# Shaping a nanobody against a thioredoxin-like protein

The target was a thioredoxin-like fold domain-containing protein from Erysipelotrichales, possibly just one domain of it: MKKLFILILSVFMLMGCSSKTETISLKKPVTIAFYSIADCGECKAFKKNAIPYFKKVFGKQVTIKMYDMDATSTKTHYDTAINRLADFDQEYYGMGPFIDIEGYFSYLGYRAGDEEAIAKDIHNAQYDKKLTSTLEGHRFSYKS

The starting binder was a nanobody (VHH): EVQLVESGGGLVQAGGSLRLSCVASGITISKRRIAWYRQPPGNERDWVATIVGGSTVYADSVKGRFTVSRDNAKNTLYLQMNSLEPEDTATYYCWDWQHKIWGQGTLVTVSS

Folding the sequences together gives this model.
Amino acid sequence: MKKLFILILSVFMLMGCSSKTETISLKKPVTIAFYSIADCGECKAFKKNAIPYFKKVFGKQVTIKMYDMDATSTKTHYDTAINRLADFDQEYYGMGPFIDIEGYFSYLGYRAGDEEAIAKDIHNAQYDKKLTSTLEGHRFSYKS
Amino acid sequence: EVQLVESGGGLVQAGGSLRLSCVASGITISKRRIAWYRQPPGNERDWVATIVGGSTVYADSVKGRFTVSRDNAKNTLYLQMNSLEPEDTATYYCWDWQHKIWGQGTLVTVSS
């Protein structure tokens, strides 16, 4: 009994060392629409850090849509997305990156590490939990 | 080096018109989100208008009076200001969000 218990503990410690990132199970799939602008360091950081992270933690439950603000076809998608927002100041029009979590909320801007709070916000929105305060300053609610 | 240079400011009577220019270098203006701001004497900077791609948006205080346009061949952004009022008196700036670059400004004075 003591030897089996020690073996179980050793297995758990090895399993803990094999992965730094745990998956997040959602009640339903989510689409993240990413709107990038030219020569945007934050947009590059989102592509490098956030997109791989969302694919890793959500797996098949996430779809990433990529929009280029310089493409004429993007205008309709972008205008539709911001028109859903309750408190989006027109001063922010065309600032980037703009990140729409379809059906839930949006973010303006990105810093490395924000992806963990965004993932928690997505999960919490689906589970009727309070959203993070970390991103409240650049998260935008949809109109009711 | 990224630079924005405003020009075209001056003294104008109420009801008059001015066209401001913002000449960009080191960036391609057709691919940029560029905004016009203004700073009234002794006050904070206020947003006026933005152009990004083919889209333009305006502050409520200037809608119908001000028009943003650009000449991509000259790498220049314009602000056409019509029906000017004394409240439009300010130093006008263009601003590139991505590089955090302001122009030096051009003064517009609207007399009653």
């Amino acid at each position: 009994m003591k030897k089996l218990f020690i073996l179980i503990l050793s297995v758990f410690m090895l399993m803990g060392c094999s992965s730094k990132t745990e998956t997040i199970s959602l009640k339903k799939p989510v689409t993240i629409a990413f709107y990038s602008i030219a020569d945007c360091g934050e947009c590059k950081a989102f592509k490098k850090n956030a997109i791989p992270y969302f694919k890793k933690v959500f797996g098949k439950q996430v779809t990433i849509k990529m929009y280029d603000m310089d493409a004429t076809s993007t205008k309709t998608h972008y205008d539709t997305a911001i028109n859903r927002l309750a408190d989006f100041d027109q001063e922010y029009y065309g600032m980037g990156p703009f990140i729409d979590i379809e059906g839930y909320f949006s973010y303006l801007g990105y810093r490395a590490g924000d992806e963990e709070a965004i993932a928690k916000d997505i999960h919490n929105a689906q589970y009727d939990k309070k959203l993070t305060s970390t991103l409240e300053g650049h998260r935008f609610s949809y109109k009711s | 080096e990224v630079q924005l240079v405003e020009s075209g400011g001056g003294l104008v009577q109420a009801g008059g018109s001015l066209r401001l220019s913002c000449v960009a270098s080191g960036i391609t203006i057709s691919k940029r989100r560029i905004a016009w701001y203004r700073q009234p004497p002794g006050n904070e900077r206020d947003w006026v208008a933005t152009i990004v791609g083919g889209s333009t948006v305006y502050a409520d205080s200037v809608k119908g009076r001000f028009t943003v346009s650009r000449d991509n061949a000259k790498n220049t952004l314009y602000l056409q200001m019509n029906s000017l009022e004394p409240e439009d008196t300010a130093t006008y700036y263009c601003w590139d969000w991505q590089h955090k670059i302001w122009g030096q400004g051009t003064l517009v004075t609207v007399s009653s």

Numbering runs sequentially along each chain, without an antibody scheme. All structures and outcomes here were computed, with predicted complexes judged at their interface, and none was measured.

The site had two main patches. The target's Ile37 and Asp39 lay in a loop facing the binder's variable loops CDR1 and CDR3. The target's helical Gln90 and Glu91 met the binder's framework residues Tyr37 and Trp47, then led into a loop carrying Tyr93, Gly94 and Met95. All swaps were in the binder.

## CDR1 and CDR2 around the target's Tyr93

Trial 1 made Thr50→Ile/Val52→Ile in CDR2. Thr50 had grazed the target's Glu91 and Tyr93, while Val52 rested against its Tyr93 and Gly94. The pair was predicted to weaken binding relative to the start. No reliable pose emerged, so crowding by the larger side chains was only a possibility.

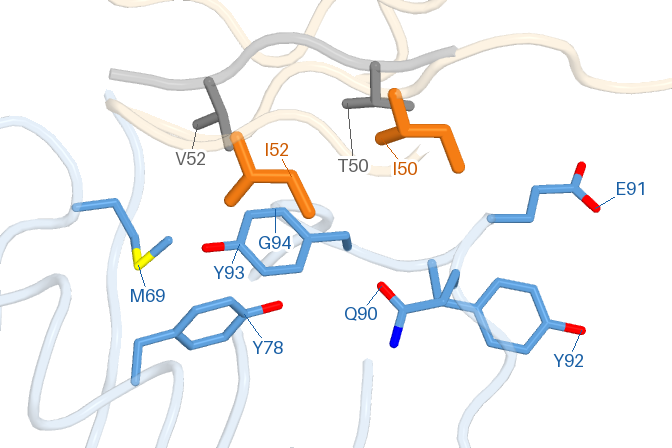
Thr50→Ile/Val52→Ile overlaid on the earlier pose, with old side chains gray, new ones orange and target residues, including Glu91, Tyr93 and Gly94, blue. Only one of the repeated predictions is pictured each time, with dashes for its possible hydrogen bonds; the text follows the consensus of the predictions, so the two can differ.

Trial 2 made Arg33→Asn/Ser55→Gln. Arg33, in CDR1, had lain against the target's Gly94 and Met95, and Ser55, in CDR2, against its Tyr93. The swaps were predicted to weaken binding. The binder's placement was uncertain, and neither swap could be singled out.

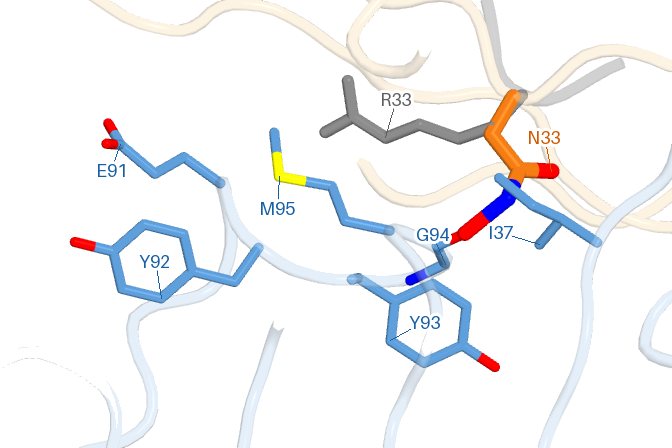
Arg33→Asn near the target's Gly94 and Met95.

Trial 3 tested Val52→Leu alone, at the contact with the target's Tyr93 and Gly94. It was predicted to weaken binding. No dependable pose showed why, but since both residues are hydrophobic, valine's compact shape probably mattered.

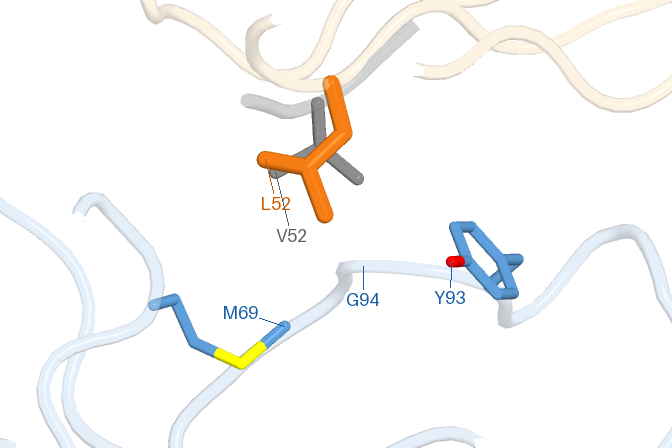
Val52→Leu with the target's Met69, Tyr93 and Gly94.

Trial 4 made Ser30→Asn/Val57→Gln. Ser30, in CDR1, had no lasting target contact, whereas Val57, in CDR2, leaned on the target's Tyr93. Binding was predicted to weaken, and the complex was too uncertain to supply a reason.

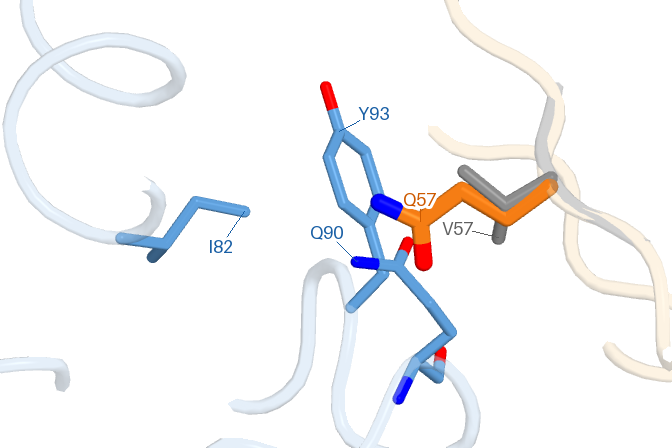
Val57→Gln overlaid on the earlier pose, near the target's Gln90 and Tyr93.

Trial 5 made Lys31→Leu/Arg33→Lys in CDR1. Lys31 had brushed the target's Ala38 and Asp70, and Arg33 met its Gly94 and Met95. This pair was predicted to weaken binding and gave no clear pose. Keeping a positive charge at position 33 was not sufficient here, and the start remained the best design so far.

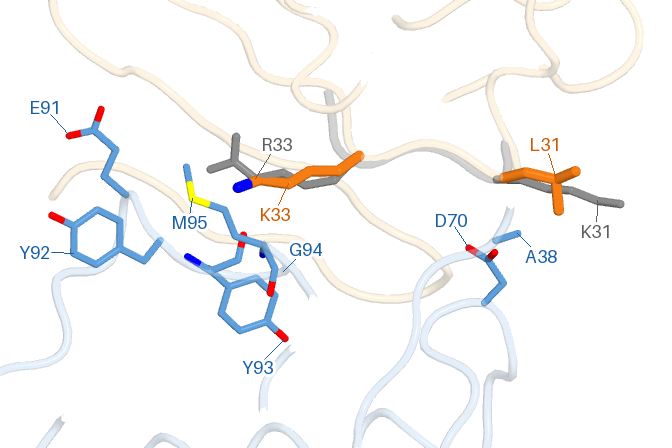
Lys31→Leu/Arg33→Lys with the target's Ala38, Asp70, Gly94 and Met95.

## CDR3, its neighbors and the target's Ile37 loop

Trial 6 made Ser55→Thr/Gln98→Leu. Ser55 had touched the target's Tyr93, and Gln98, in CDR3, its Ile37. The swaps were predicted to strengthen binding greatly, and both were carried forward. Thr55 reached the target's Lys75 as well as Tyr93, and Leu98 settled against its Asp39 and Cys40, although the binder's Val52 lost contact with the target's Gly94. Both swaps added nonpolar surface, which is favorable to bury, but their shares of the gain could not be separated.

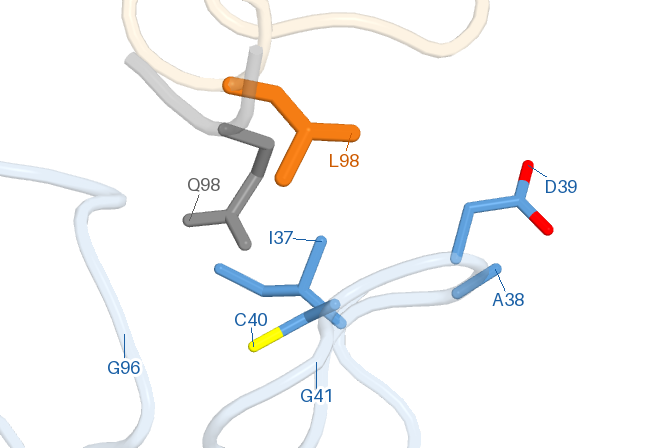
Gln98→Leu beside the target's Ile37, Asp39 and Cys40.

Trial 7 added Lys31→Arg/Arg33→Glu/Thr50→Met/Val52→Tyr to that design. There, Arg33 had hydrogen-bonded to the target backbone at Glu91 and Tyr93, besides touching Gly94 and Met95. Lys31 had skimmed the target's Asp70, while Thr50 grazed and Val52 pressed on its Tyr93. The combination was predicted to weaken binding sharply, leaving no trustworthy pose. One plausible cause was that charged glutamate cannot donate hydrogen bonds to backbone carbonyls.

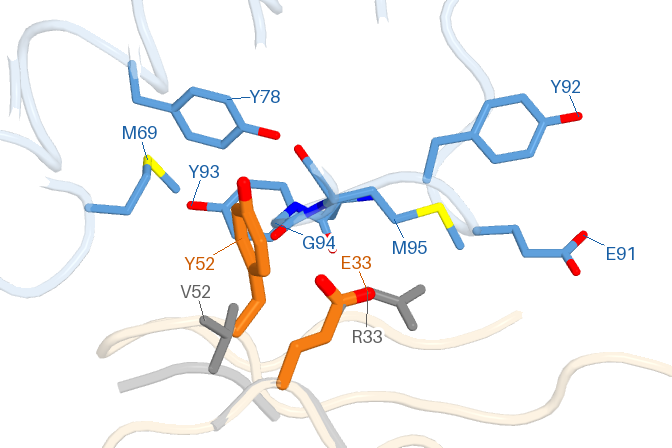
Arg33→Glu/Val52→Tyr overlaid on the earlier pose, with the target's Glu91, Tyr93 and Gly94.

Trial 8 made Val57→Tyr/Leu98→Gln. Val57 had contacted the target's Tyr93, and Leu98 its Asp39 and Cys40. Binding was predicted to weaken greatly, and the binder could not be placed reliably. Losing leucine may have undone the earlier gain, though the tyrosine could also have been responsible.

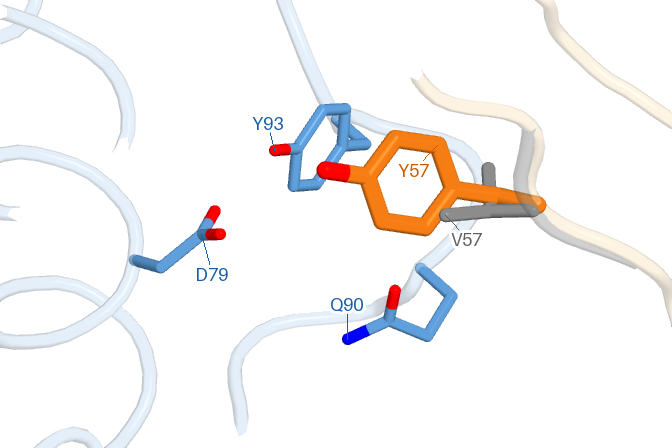
Val57→Tyr overlaid on the earlier pose, near the target's Asp79, Gln90 and Tyr93.

Trial 9 made Lys31→Ser/Arg33→Lys/Trp97→Tyr/Leu98→Trp. Trp97, in CDR3, had covered the target's Ile37, Met95 and Gly96, and the other three held the contacts just described. The set was predicted to weaken binding severely. No firm pose resulted, perhaps because both patches were disturbed at once.

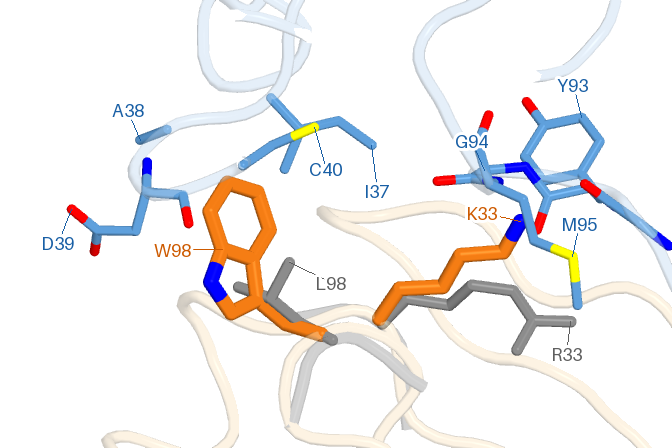
Arg33→Lys/Leu98→Trp overlaid on the earlier pose, with the target's Asp39, Cys40, Tyr93 and Met95.

Trial 10 made Arg32→Leu/Arg33→Asp/Trp97→Ser/Leu98→Val. Arg32, in CDR1, had formed a salt bridge with the target's Asp39, while Arg33, Trp97 and Leu98 together spanned both patches. These swaps were predicted to weaken binding greatly, with no convincing pose. Removing two arginines and a broad aromatic ring likely cost both polar contacts and packing. The trial 6 variant remained the best design so far.

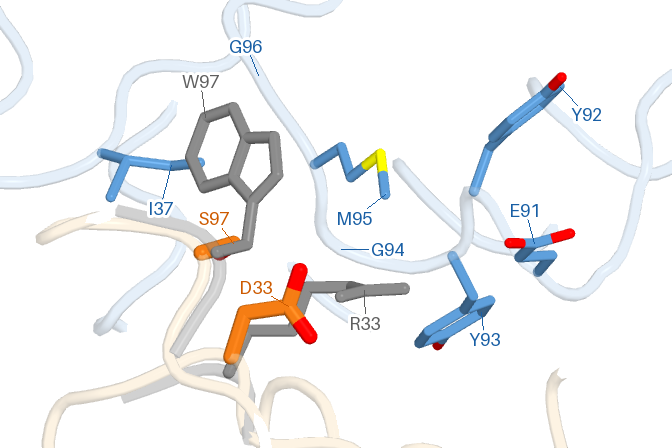
Arg33→Asp/Trp97→Ser overlaid on the earlier pose, near the target's Ile37, Glu91 and Met95.

## The target's stretch from Gln90 to Gly96

Trial 11 made Thr28→Asp/Arg33→His/Thr50→Asn/Val57→Phe. Thr28, in CDR1, had no regular partner, and Arg33 bonded to the target backbone at Glu91 and Tyr93. Thr50 lightly touched the target's Tyr93, on which Val57 rested. The combination was predicted to strengthen binding, and all four swaps were kept.

Asn50 now hydrogen-bonded to the target backbone at Gln90 and Glu91, and Phe57 spanned its Gln90 and Tyr93. His33 retained the bond to the target's Tyr93 backbone and the contact with Met95, while Asp28 stayed unengaged. Elsewhere, Val52 regained the target's Gly94 and Leu98 reached its Ile37, but Arg32 lost the bridge to its Asp39. The new bonds and wider packing plausibly outweighed the losses, though no swap was isolated.

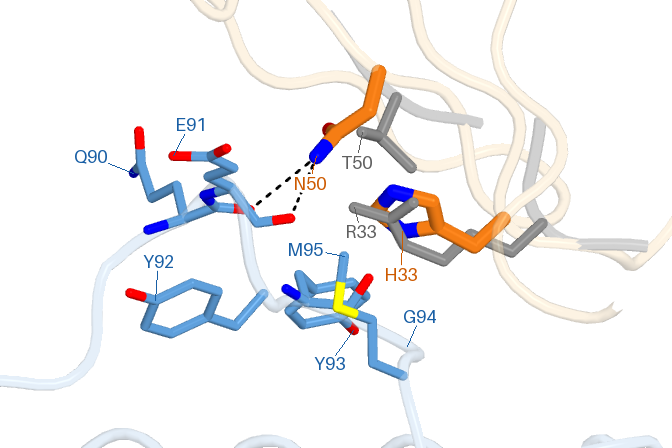
Arg33→His/Thr50→Asn along the target's Gln90 to Met95.

Trial 12 made Thr55→Ser/Phe57→Asn. Both old residues had touched the target's Tyr93, and Phe57 also its Gln90. The pair was predicted to leave binding about the same and was not kept. Ser55 hydrogen-bonded to the target's Lys75 and Tyr93, Asn57 kept phenylalanine's partners, and the binder's Trp95 met the target's Met95. These additions may have offset the loss of the ring.

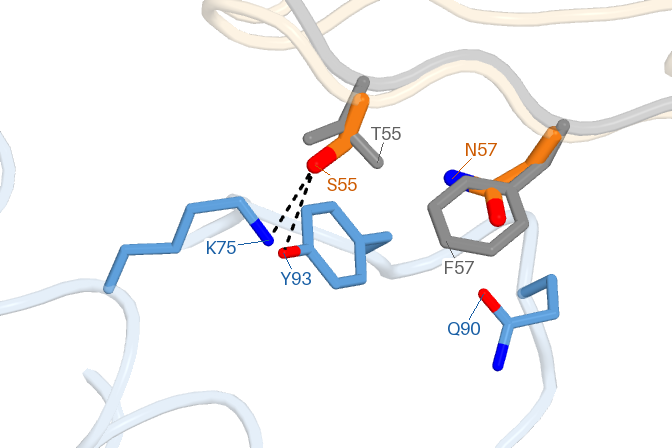
Thr55→Ser/Phe57→Asn with the target's Lys75, Gln90 and Tyr93.

Trial 13 made Asn50→Phe/Phe57→Arg. Asn50 had bonded to the target backbone at Gln90 and Glu91, and Phe57 lay across its Gln90 and Tyr93. Binding was predicted to weaken greatly. The pose was unresolved, but a phenylalanine side chain cannot make asparagine's hydrogen bonds, which may have contributed.

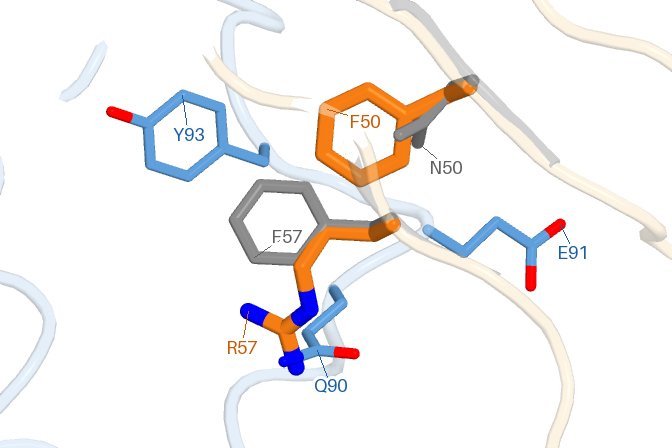
Asn50→Phe/Phe57→Arg overlaid on the earlier pose, near the target's Gln90, Glu91 and Tyr93.

Trial 14 made Tyr58→Lys/Trp97→Phe. Tyr58, in CDR2, had only brushed the target's Gln90, whereas Trp97 sat on its Ile37, Met95 and Gly96. The swaps were predicted to weaken binding sharply and yielded no reliable pose. Given tryptophan's broader contacts, the smaller ring was the likelier cause, though the lysine could not be excluded.

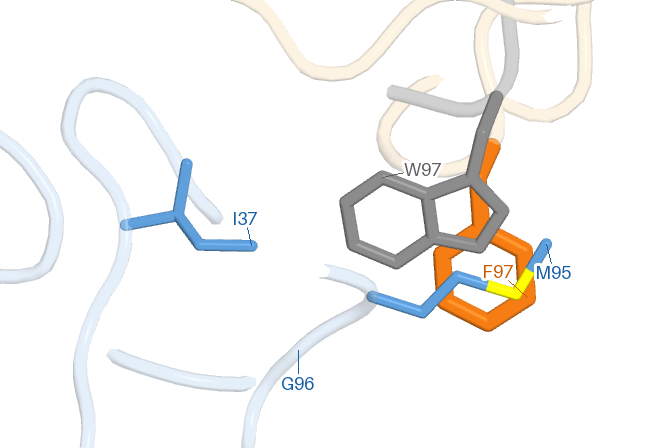
Trp97→Phe beside the target's Ile37, Met95 and Gly96.

## The rim and center of the interface

Trial 15 applied Gly54→Asp to the trial 11 design, at a CDR2 position without persistent target contact. It was predicted to strengthen binding and was carried forward. Asp54 made no steady contact either. The binder's Trp95 and Trp97 gained the target's Met95 and Cys40, respectively, while its Lys31 and Leu98 lost the target's Asp70 and Ile37. Direct contacts did not explain the gain, although replacing a flexible glycine may have steadied the loop.

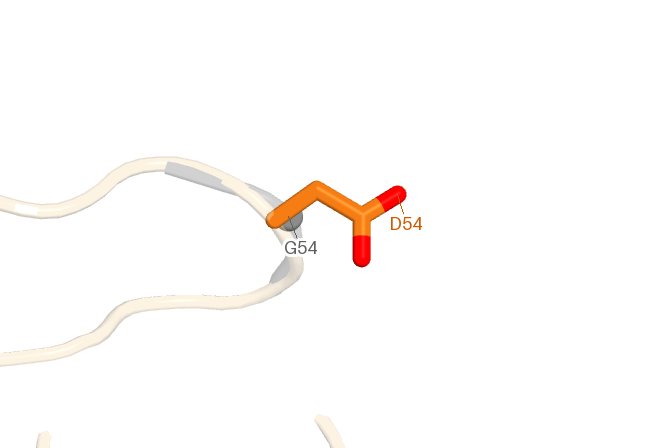
Gly54→Asp, with no target residue near enough to be drawn.

Trial 16 made Arg32→Leu/His33→Tyr/Val52→Tyr/Leu98→Phe. By then, Arg32 touched the target's Ile37, bonded to its Ala38 backbone and formed a salt bridge with its Asp70. His33 engaged the target's Tyr93 backbone and Met95, Val52 its Tyr93 and Gly94, and Leu98 its Cys40. The set was predicted to weaken binding.

Contacts nevertheless spread. Tyr33 and Tyr52 bonded to the target backbone at Glu91 and Met69, respectively, and Phe98 reached a wide target surface including Cys43 and Met69. The binder's Trp97 and His99 gained hydrogen bonds, but Trp97 left the target's Ile37 and Cys40, and Leu32 kept only the Ile37 contact. The losses at binder positions 32 and 97 may have cost more than the added rings supplied.

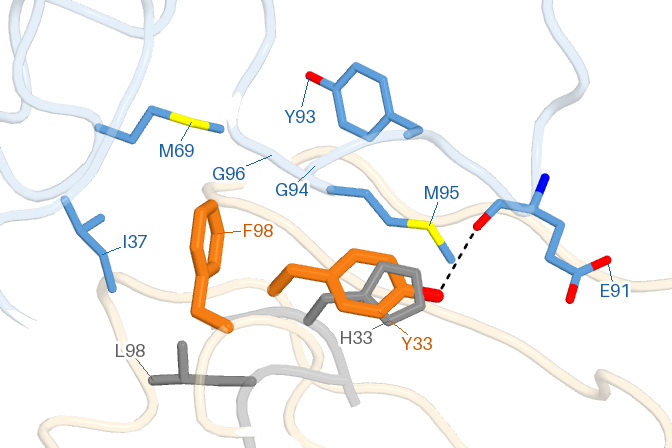
His33→Tyr/Leu98→Phe with the target's Ile37, Met69, Glu91 and Met95.

Trial 17 tested Phe57→Leu, where the ring had rested on the target's Gln90 and Tyr93. The swap was predicted to weaken binding. Leu57 kept both partners, while the binder's Trp97 lost the target's Cys40. Leucine may have fitted less well, though trial 12 suggested that a ring was not essential when position 55 also changed.

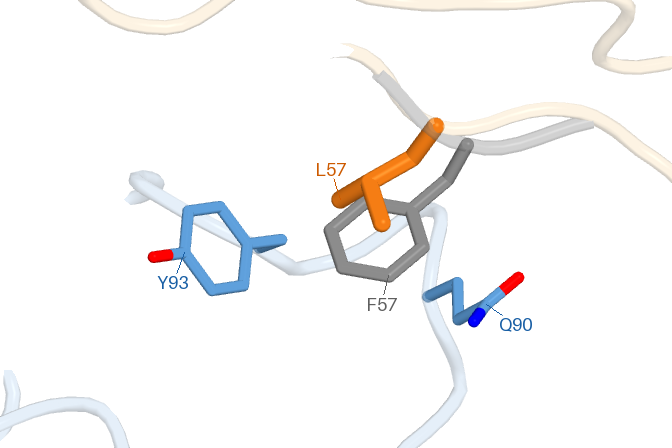
Phe57→Leu beside the target's Gln90 and Tyr93.

## The whole interface

The best design overall came from trial 15 and was predicted to bind far more strongly than the start. It carried Thr28→Asp/Arg33→His/Thr50→Asn/Gly54→Asp/Ser55→Thr/Val57→Phe/Gln98→Leu, and its interface was modelled with confidence.

Its sequence was: EVQLVESGGGLVQAGGSLRLSCVASGIDISKRHIAWYRQPPGNERDWVANIVGDTTFYADSVKGRFTVSRDNAKNTLYLQMNSLEPEDTATYYCWDWLHKIWGQGTLVTVSS

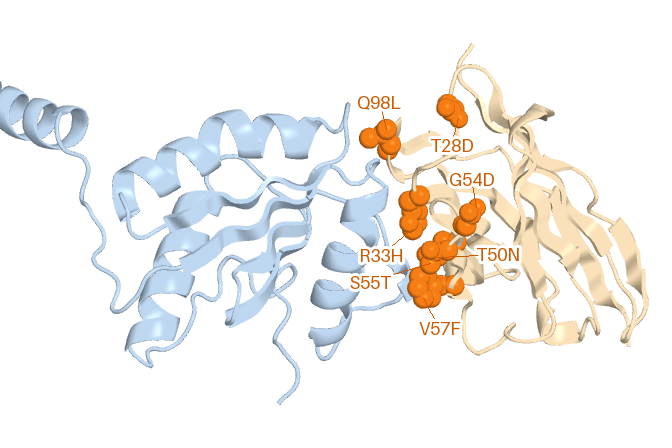
The final complex, with the target pale blue, the binder pale orange and side chains that differ from the start as orange spheres.

The predictions favored a binder that hydrogen-bonded to the target's backbone through Arg32, His33 and Asn50, with Arg32 also pairing with the target's Asp70. They favored broad aromatic packing from Trp97 across the target's Ile37, Cys40, Met95 and Gly96, flanked by the binder's Trp95 and nonpolar Leu98. Around the target's Tyr93, they favored compact Val52, small Thr55 and aromatic Phe57, with Ser55 and Asn57 together a comparable alternative. The binder's Asp54 helped without a steady contact, while its Tyr37 and Trp47 met the target helix but were never varied.

Single swaps argued against leucine at binder positions 52 and 57. Combined swaps argued, less directly, against other bulky residues at 52, hydrophobic residues at 50, acids at 33, shrinking Trp97 and removing Arg32. Adding large rings simply to touch more of the target did not improve predicted binding.